# Minibinder changes against a DUF4826 domain-containing protein

The target is a bacterial DUF4826 domain-containing protein. The site poses a mixed chemical problem. Its helices and strands offer a greasy surface (F12, A13, L16, I20, L40, W43), but charged residues surround it: D6, E10, K17, R25, E36 and K150. Strand backbone is also within reach at C41. A binder must cover the greasy part while matching the charges and backbone groups around it.

Target sequence: MGFKTDQDVEKFAEWLKEQIQGMNRHMYTSGLISTEATGLCIWAVPHLVFLGQVWPTEDRSKKYWVISGLDLPTDHIDESLAATPRDAARHFSMKWQLQSSKVANLGEQGNGDDGSTAATDWQQIAGSLQSNAEALYTLVERDELWDPDKGYVENVLAAIGPQGADDTVQ

The starting minibinder has 63 residues, with two helices joined by a loop. Helix 1 lay over L16, L40 and C41, helix 2 ran along V9, A13 and K17, and the loop reached A37 and T38.

Starting binder sequence: RSFSDDDESDRELVILFLEYLNQRLLANSSFFEGASIKDFDEAFEKILQEVLPKFRERLRKRR

Folding the sequences together gives this model.
Amino acid sequence: MGFKTDQDVEKFAEWLKEQIQGMNRHMYTSGLISTEATGLCIWAVPHLVFLGQVWPTEDRSKKYWVISGLDLPTDHIDESLAATPRDAARHFSMKWQLQSSKVANLGEQGNGDDGSTAATDWQQIAGSLQSNAEALYTLVERDELWDPDKGYVENVLAAIGPQGADDTVQ
Amino acid sequence: RSFSDDDESDRELVILFLEYLNQRLLANSSFFEGASIKDFDEAFEKILQEVLPKFRERLRKRR
Repeated sequence: MGFKTDQDVEKFAEWLKEQIQGMNRHMYTSGLISTEATGLCIWAVPHLVFLGQVWPTEDRSKKYWVISGLDLPTDHIDESLAATPRDAARHFSMKWQLQSSKVANLGEQGNGDDGSTAATDWQQIAGSLQSNAEALYTLVERDELWDPDKGYVENVLAAIGPQGADDTVQ
Repeated sequence: RSFSDDDESDRELVILFLEYLNQRLLANSSFFEGASIKDFDEAFEKILQEVLPKFRERLRKRR
């Protein structure tokens, strides 16, 4: 993720646009946010991983973490399930590992009756989930990707926190 | 894989970009009215026209 030229800046900006656009689309098509939405990038590795939060503009109490990136599924979890972007990434990794196991069992259990391509599809889906979970977990383990951002992360999460947080700073 | 001085400087630039961008996104949440995304490209481009010069100036000063 080197920044040497104006083109590097423009590529990063375009990538962020795509991730934010995809985040909003994901929440809309899922039916979880059907009104106006506000969303931010909370943490990113340029061109690799995006972690954002999104909520209905009129109701900050309904926040979701959203993840996307290179070779990652776009997915969401309730904001309450993770306090930091690193915790959110860890949660997504665990979620995908559990889903992989469930999907693998469906492929073995449900496919014996008709021998269809559905069984093969389930196994391929399970393999992709496992691979995605492992790749994400490799990033979660690297302190150097997360530690420099702690101050920024604390500030942005405080700024968008729920009403009633005693946050009286300027 | 291992971080260098350039990697730390690049990370500071990422954080700065995100701070500028998020500030503008919060100020312009109406860009996402009605969950329509067809106007998103235009709205996001306007935000970028404000943010990119600040980021580019910081990139040049870091050298």

Structures and outcomes alike were computed, not measured, so the effects below are plausible but untested. Each candidate was built from the running best and compared with it.

## E19R/E33R/L48Y

This candidate changed two acids to arginine and a leucine to tyrosine, and was predicted to bind much more weakly. In the running best, binder E19 had no steady contact, E33 sat near target E36 with like charge, and L48 packed against A13. The model could not place the new side chains with confidence. Tyrosine's extra bulk and polarity may have suited the spot by A13 poorly, but the three changes were not separated.

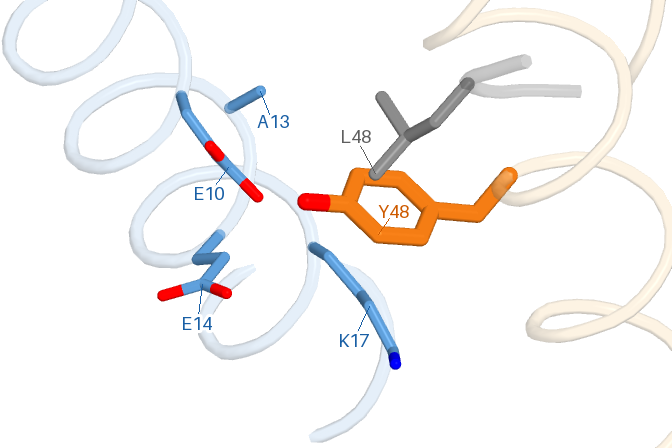
Close-up of L48Y near target E10, A13, E14 and K17, with the old side chain in gray, the new one in orange and the target's residues in blue. Only one of the repeated predictions is pictured each time, with dashes for its possible hydrogen bonds; a bond that most other predictions lack is treated as absent in the text.

## F32M/F44L/L52Y

Changing these three helix 2 and loop residues together was computed to be strongly unfavorable. Binder F32 had packed against target I20, N24, A37 and T38, F44 against K17 and I20, and L52 against V9. None of these contacts could be assigned reliably afterward. Methionine has no aromatic ring to replace the one lost at 32, which may have contributed, though any of the three could be responsible.

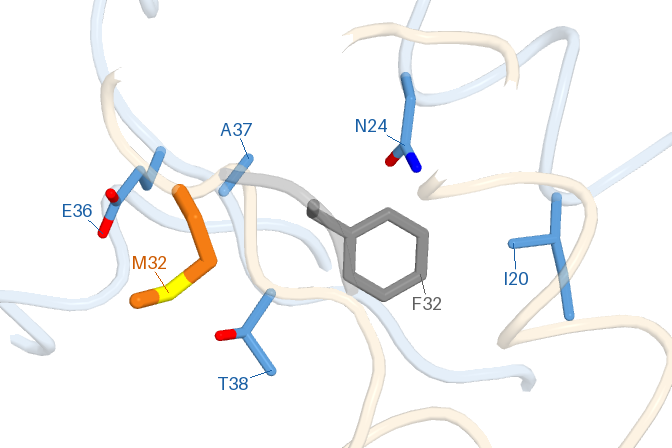
Close-up of F32M, laid onto the earlier design's pose, near target I20, N24, E36, A37 and T38.

## V14T/F32L/K61R

The next candidate was predicted to bind more weakly than the running best. L32 kept only A37 of F32's four target partners, and T14 kept F12 and P46 but lost F3. Position 61 had no steady contact before or after, while binder R11 gained packing on L145. The smaller, non-aromatic side chain at 32 probably covered less of the target.

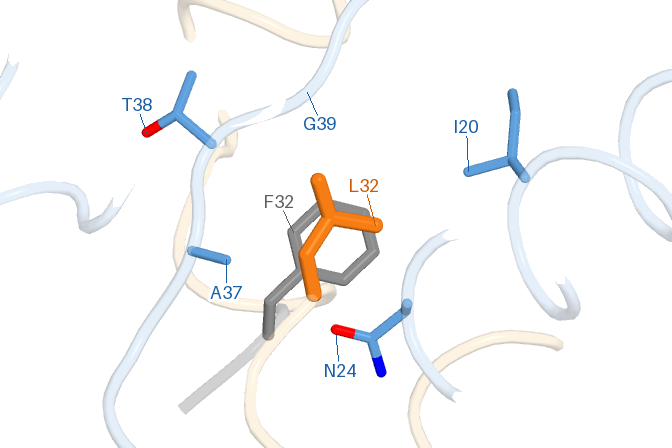
Close-up of F32L near target I20, N24, A37, T38 and G39.

## V14T/E33A/F44I

Here V14T returned, joined by E33A and F44I, and the candidate was predicted to bind more tightly. It became the running best, so all three changes were carried forward. A33 no longer placed a negative charge near target E36, and relief of that repulsion is a likely contributor. T14 again lost F3, while I44 kept K17 and I20 and added Q21. Elsewhere, F40 gained N24, and the backbones of S29 and D41 gained H-bonds to T57 and Q21. Two salt bridges disappeared, D41 with K17 and R56 with D6. The trio shares the credit.

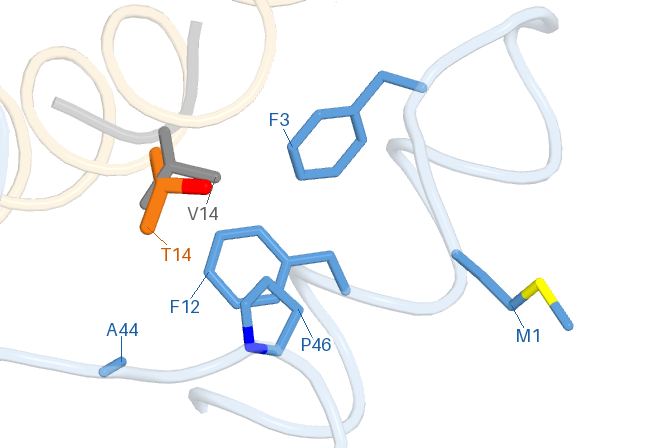
Close-up of V14T near target M1, F3, F12, A44 and P46.

## F17L/L18Y/E45K

This trio was computed to be strongly unfavorable, and the running best stayed in place. F17 had packed on target F12, A13 and L16, L18 on L16, C41, W43 and V153, and E45 had paired with K17 in a salt bridge. The altered residues had no dependable placement. K45 would bring a positive charge toward K17, a plausible source of repulsion, but the two greasy positions changed at the same time.

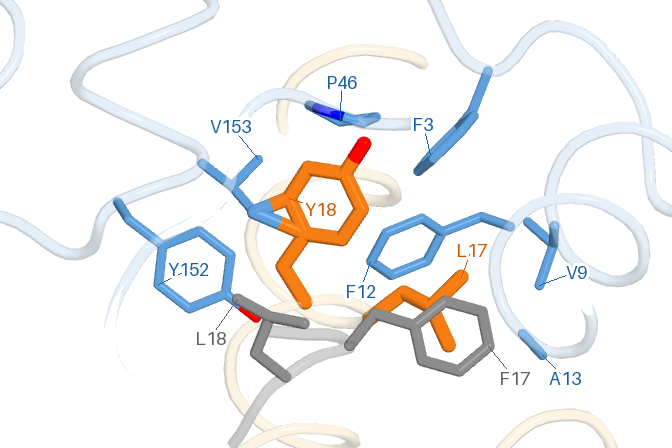
Close-up of F17L and L18Y near target F3, V9, F12, A13, P46, Y152 and V153.

## E8H/N22Y

With both helix 1 changes in place, the candidate was predicted to bind much more weakly. E8 had formed a salt bridge with target K150. N22 had packed on L40 and C41, its side chain H-bonding to the backbone of C41. Neither replacement settled into a trustworthy position. Tyrosine is far larger than asparagine and may not have fitted there, though the loss of E8 could matter as much.

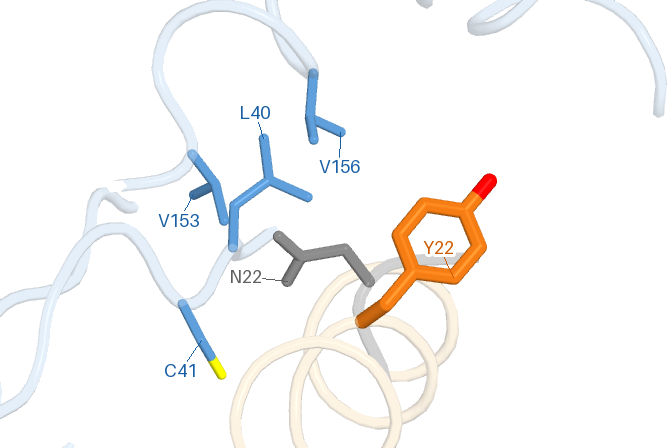
Close-up of N22Y, laid onto the earlier design's pose, near target L40, C41, V153 and V156.

## A27G/D41N/L48A

This candidate, too, was predicted to bind much more weakly. A27 had no steady target contact. D41 had a salt bridge with target R25, along with packing and a backbone H-bond to Q21, and L48 packed on K17. The modelled interface became too uncertain to read. Asparagine is neutral and cannot keep the salt bridge with R25, which may be part of the cause.

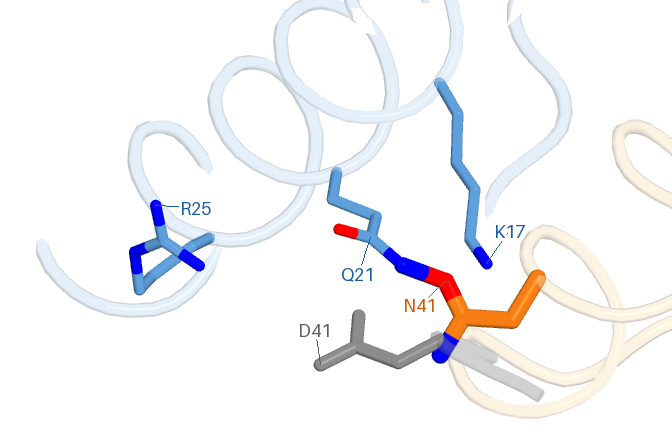
Close-up of D41N near target K17, Q21 and R25.

## F3Y/N22A

A tyrosine at 3 and an alanine at 22 were together computed to be strongly unfavorable. F3 had packed on target E144, and N22 held its side-chain H-bond to the C41 backbone. No reliable contacts remained for either position. Alanine's side chain cannot form an H-bond, so losing that link is a reasonable suspect, but the pair does not isolate it.

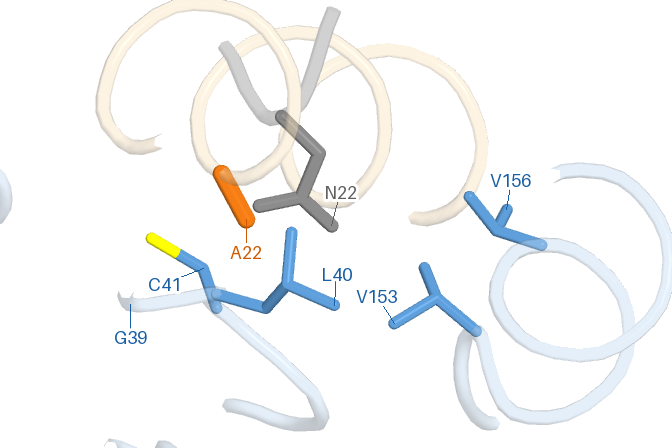
Close-up of N22A, laid onto the earlier design's pose, near target G39, L40, C41, V153 and V156.

## R56N/R62I

Replacing these two helix 2 arginines was predicted to weaken binding greatly. R56 had packed on target D6 and E10, with a salt bridge to E10, while the side chain of R62 had H-bonded to the backbone of F3. The new residues could not be positioned with confidence. Both replacements are uncharged, so loss of attraction to the acidic D6 and E10 probably hurt.

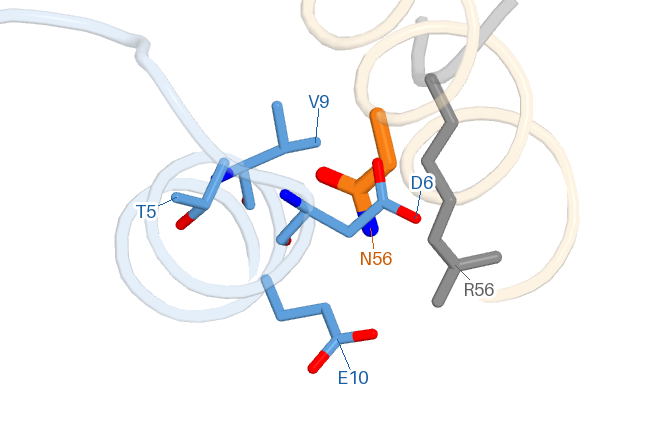
Close-up of R56N, laid onto the earlier design's pose, near target T5, D6, V9 and E10.

## L13D/F40Y/D41T

The running best also survived this candidate, which was predicted to bind much more weakly. L13 had packed on target F3, F40 on I20, Q21 and N24, and D41 had its salt bridge with R25. All three contacts became unclear. A charged aspartate is a poor partner for the greasy ring of F3, one likely factor among three changes.

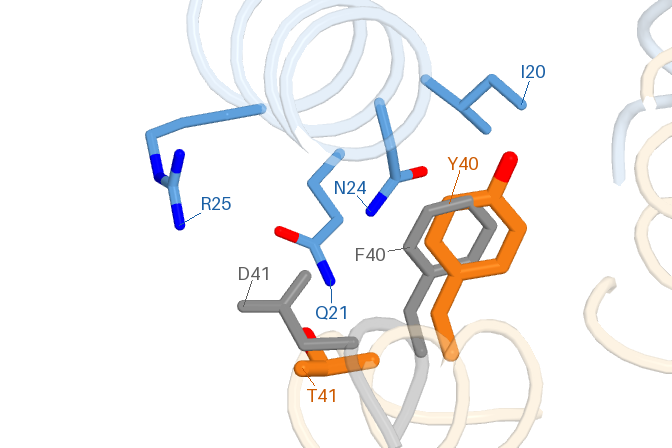
Close-up of F40Y and D41T, laid onto the earlier design's pose, near target I20, Q21, N24 and R25.

## I15V/F32Y/I44L

Predicted binding was about unchanged for this candidate, and it was not carried forward. V15 kept its packing on target G151 and Y152, and L44 kept K17 and I20 but lost Q21. Y32 gave up F32's broad packing for contact with E36 and a backbone H-bond to N24. Binder F31 then packed on N24 and A37, which may have compensated in part. L52 also gained A13, while the backbone H-bonds of S29 and D41 were lost.

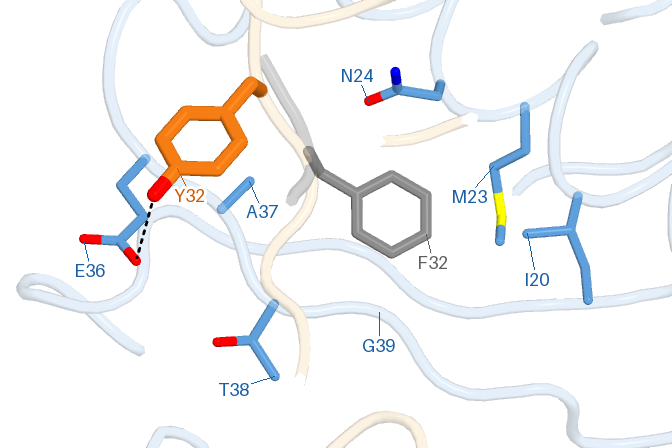
Close-up of F32Y near target I20, M23, N24, E36, A37, T38 and G39.

## D10L/A27I/R62K

Together these changes were computed to be strongly unfavorable. L10 still packed on target G2 and F3, but D10's side-chain H-bond to the F3 backbone was gone. K62 also lost R62's H-bond to that backbone, and position 27 touched nothing steadily in either version. R56 regained a salt bridge with D6, evidently too little to compensate. Losing two polar links to F3 is the likeliest explanation the contacts offer.

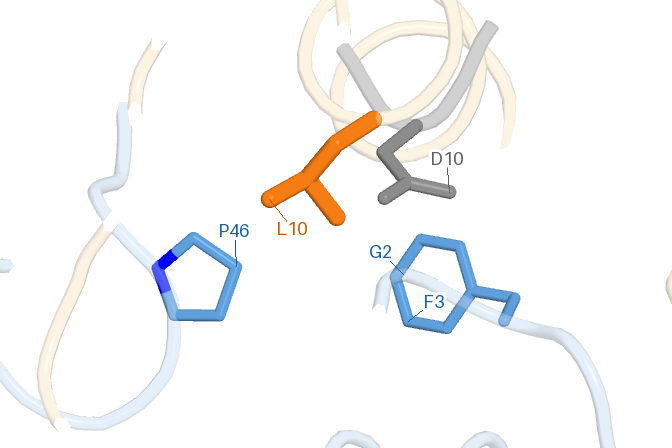
Close-up of D10L near target G2, F3 and P46.

## F3Y/L16Y

F3Y came back, now paired with L16Y, and the candidate was predicted to bind more tightly. It replaced the running best, and both tyrosines were carried forward. Y3 lost F3's packing on target E144, and position 16 had no steady contact before or after. Binder F17 shifted, gaining target F3 and V9 while losing A13 and L16, and T14 lost F12. These contacts do not clearly explain the gain.

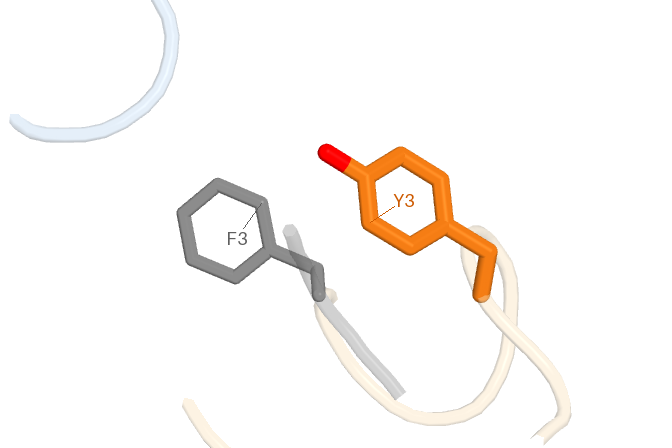
Close-up of F3Y, with the old binder laid onto the new pose and no target residue close enough to be drawn.

## T14M/I37W

This pair was predicted to bind more weakly. M14 packed on target F3, F12, A44 and P46, where T14 had touched only P46, and W37 kept I37's contacts with R25 and Y28. Neighbors moved, however: F17 lost F3 and V9 while gaining L16, and L18 lost W43. The bulk of methionine may have displaced them, so more contact at one position did not mean a better prediction overall.

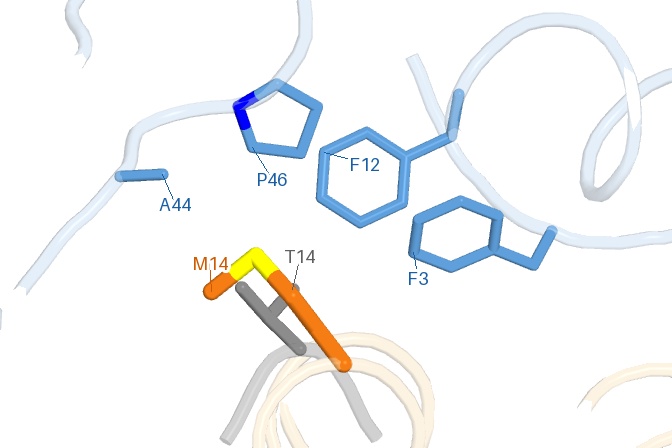
Close-up of T14M near target F3, F12, A44 and P46.

## R11Q/I15M

Here the prediction was essentially level with the running best, which stayed in place. Q11 lost R11's side-chain H-bond to the E144 backbone and its packing on E144 and L145, but packed on target W43 and K150. M15 exchanged G151 for W43 and kept Y152. The new packing on W43 may have balanced what was lost.

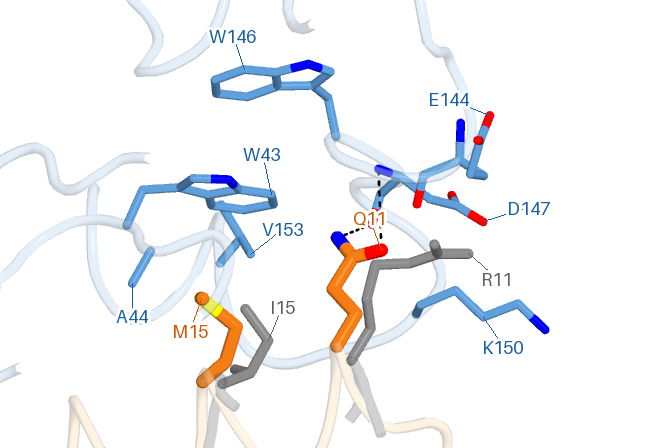
Close-up of R11Q and I15M near target W43, A44, E144, W146, D147, K150 and V153.

## F32L/D41T

Changing both positions was predicted to weaken binding greatly. L32 made only slight contact with target N24, T35, E36 and A37, whereas F32 had packed on five residues. T41 kept an H-bond to Q21 but lost the salt bridge with R25, since threonine carries no charge. Either loss could account for the result.

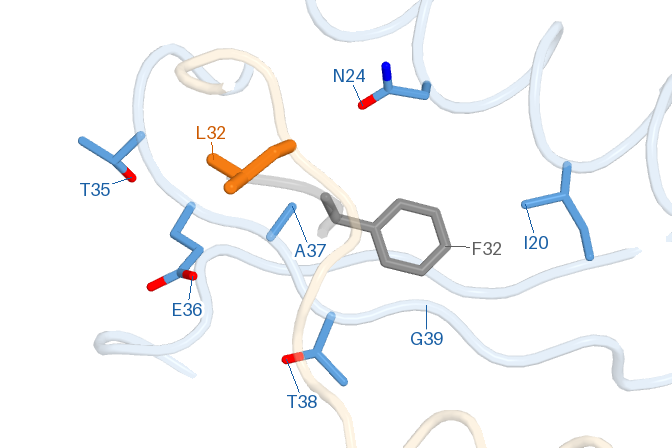
Close-up of F32L near target I20, N24, T35, E36, A37, T38 and G39.

## S2K/R11Q/I15M

Adding S2K to the earlier pair again left predicted binding about the same. K2 found no steady target contact, as with S2. Q11 and M15 both packed on target W43, and S30 gained an H-bond to E36, while I37 lost R25. Small gains and losses seem to have cancelled.

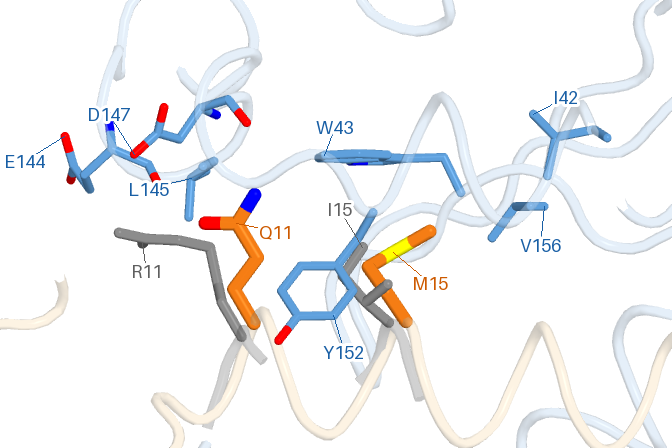
Close-up of R11Q and I15M near target I42, W43, E144, L145, D147, Y152 and V156.

## D7K/G34A

This candidate was computed to be neither favorable nor unfavorable to any real extent. Position 7 had no steady contact with either side chain, so its reversed charge probably had little to act on. A34 packed on target E36, which G34 had only grazed.

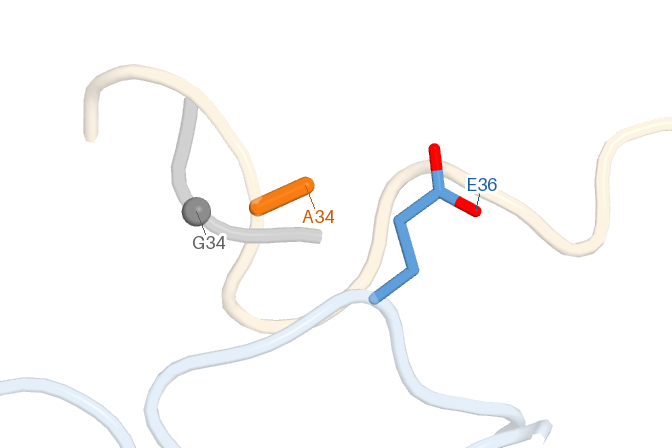
Close-up of G34A near target E36.

## I15M/S29E/S30Y

With these three changes, predicted binding stayed roughly level, and the running best was kept. M15 packed on target W43 in place of G151 and Y152. Y30 packed on E36, and the backbone of E29 H-bonded to T57. E29 also lay near D167, another negative charge, which may have offset some of the benefit.

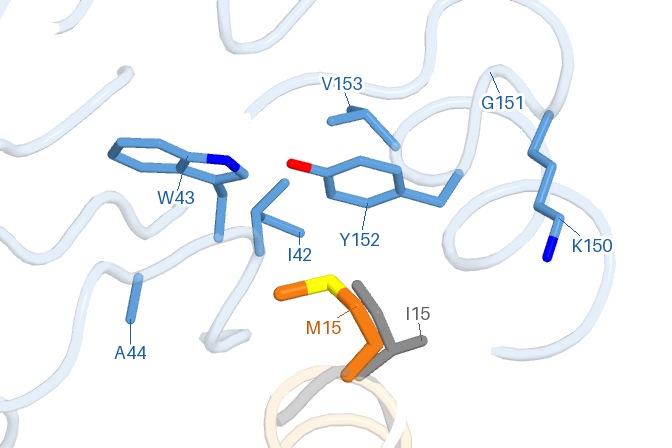
Close-up of I15M near target I42, W43, A44, K150, G151, Y152 and V153.

## The final design

The best design overall was the F3Y/L16Y candidate, which carries F3Y, V14T, L16Y, E33A and F44I relative to the start. It is predicted to bind much more tightly than the starting design.

Final binder sequence: RSYSDDDESDRELTIYFLEYLNQRLLANSSFFAGASIKDFDEAIEKILQEVLPKFRERLRKRR

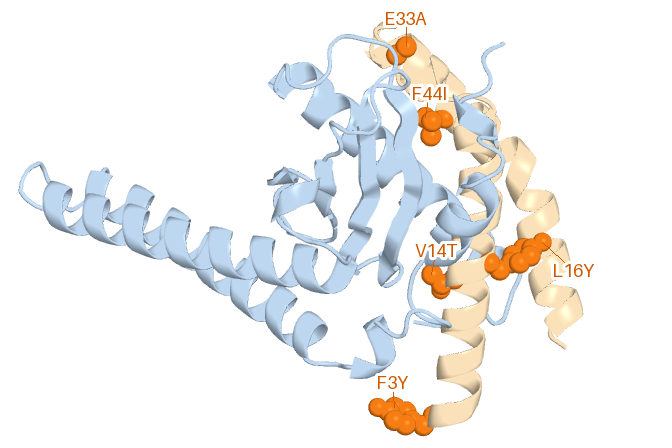
The whole final complex, with the target in pale blue, the binder in pale orange and the side chains that differ from the start as orange spheres.

## What this target wants from a binder

The predictions favor a greasy core with polar contacts around it. On helix 1, L13, F17 and L18 cover target F3, F12, L16 and W43; on helix 2, L48 and L52 cover A13 and V9. Changes to these five appeared only in candidates that fared much worse, always in combination, so keeping them is the cautious choice. Position 44 suits a branched or straight greasy side chain: isoleucine was part of a gain, and leucine later held level in its place.

Position 32 appears to want an aromatic ring against I20, N24 and A37. Tyrosine was tolerated, while leucine and methionine appeared only in weaker candidates.

The polar contacts deserve equal care. The predictions favor asparagine at 22 for the C41 backbone, an acid at 41 for R25, arginine at 56 for D6 and E10, and D10 and R62 for the F3 backbone. Each was lost only alongside other changes, so their separate weights remain unknown. E8 opposite K150 and E45 opposite K17 fit the same pattern of matched charge.

Some positions are more forgiving. Valine or methionine at 15 and glutamine at 11 left predictions level. Threonine at 14 was part of a gain, whereas the larger methionine was part of a loss. The tyrosines at 3 and 16 came with a gain that the contacts do not explain.

The main things to avoid are an acid at 33 beside E36, a lysine at 45 facing K17, a charge at 13 against F3, and uncharged replacements at 41 or 56.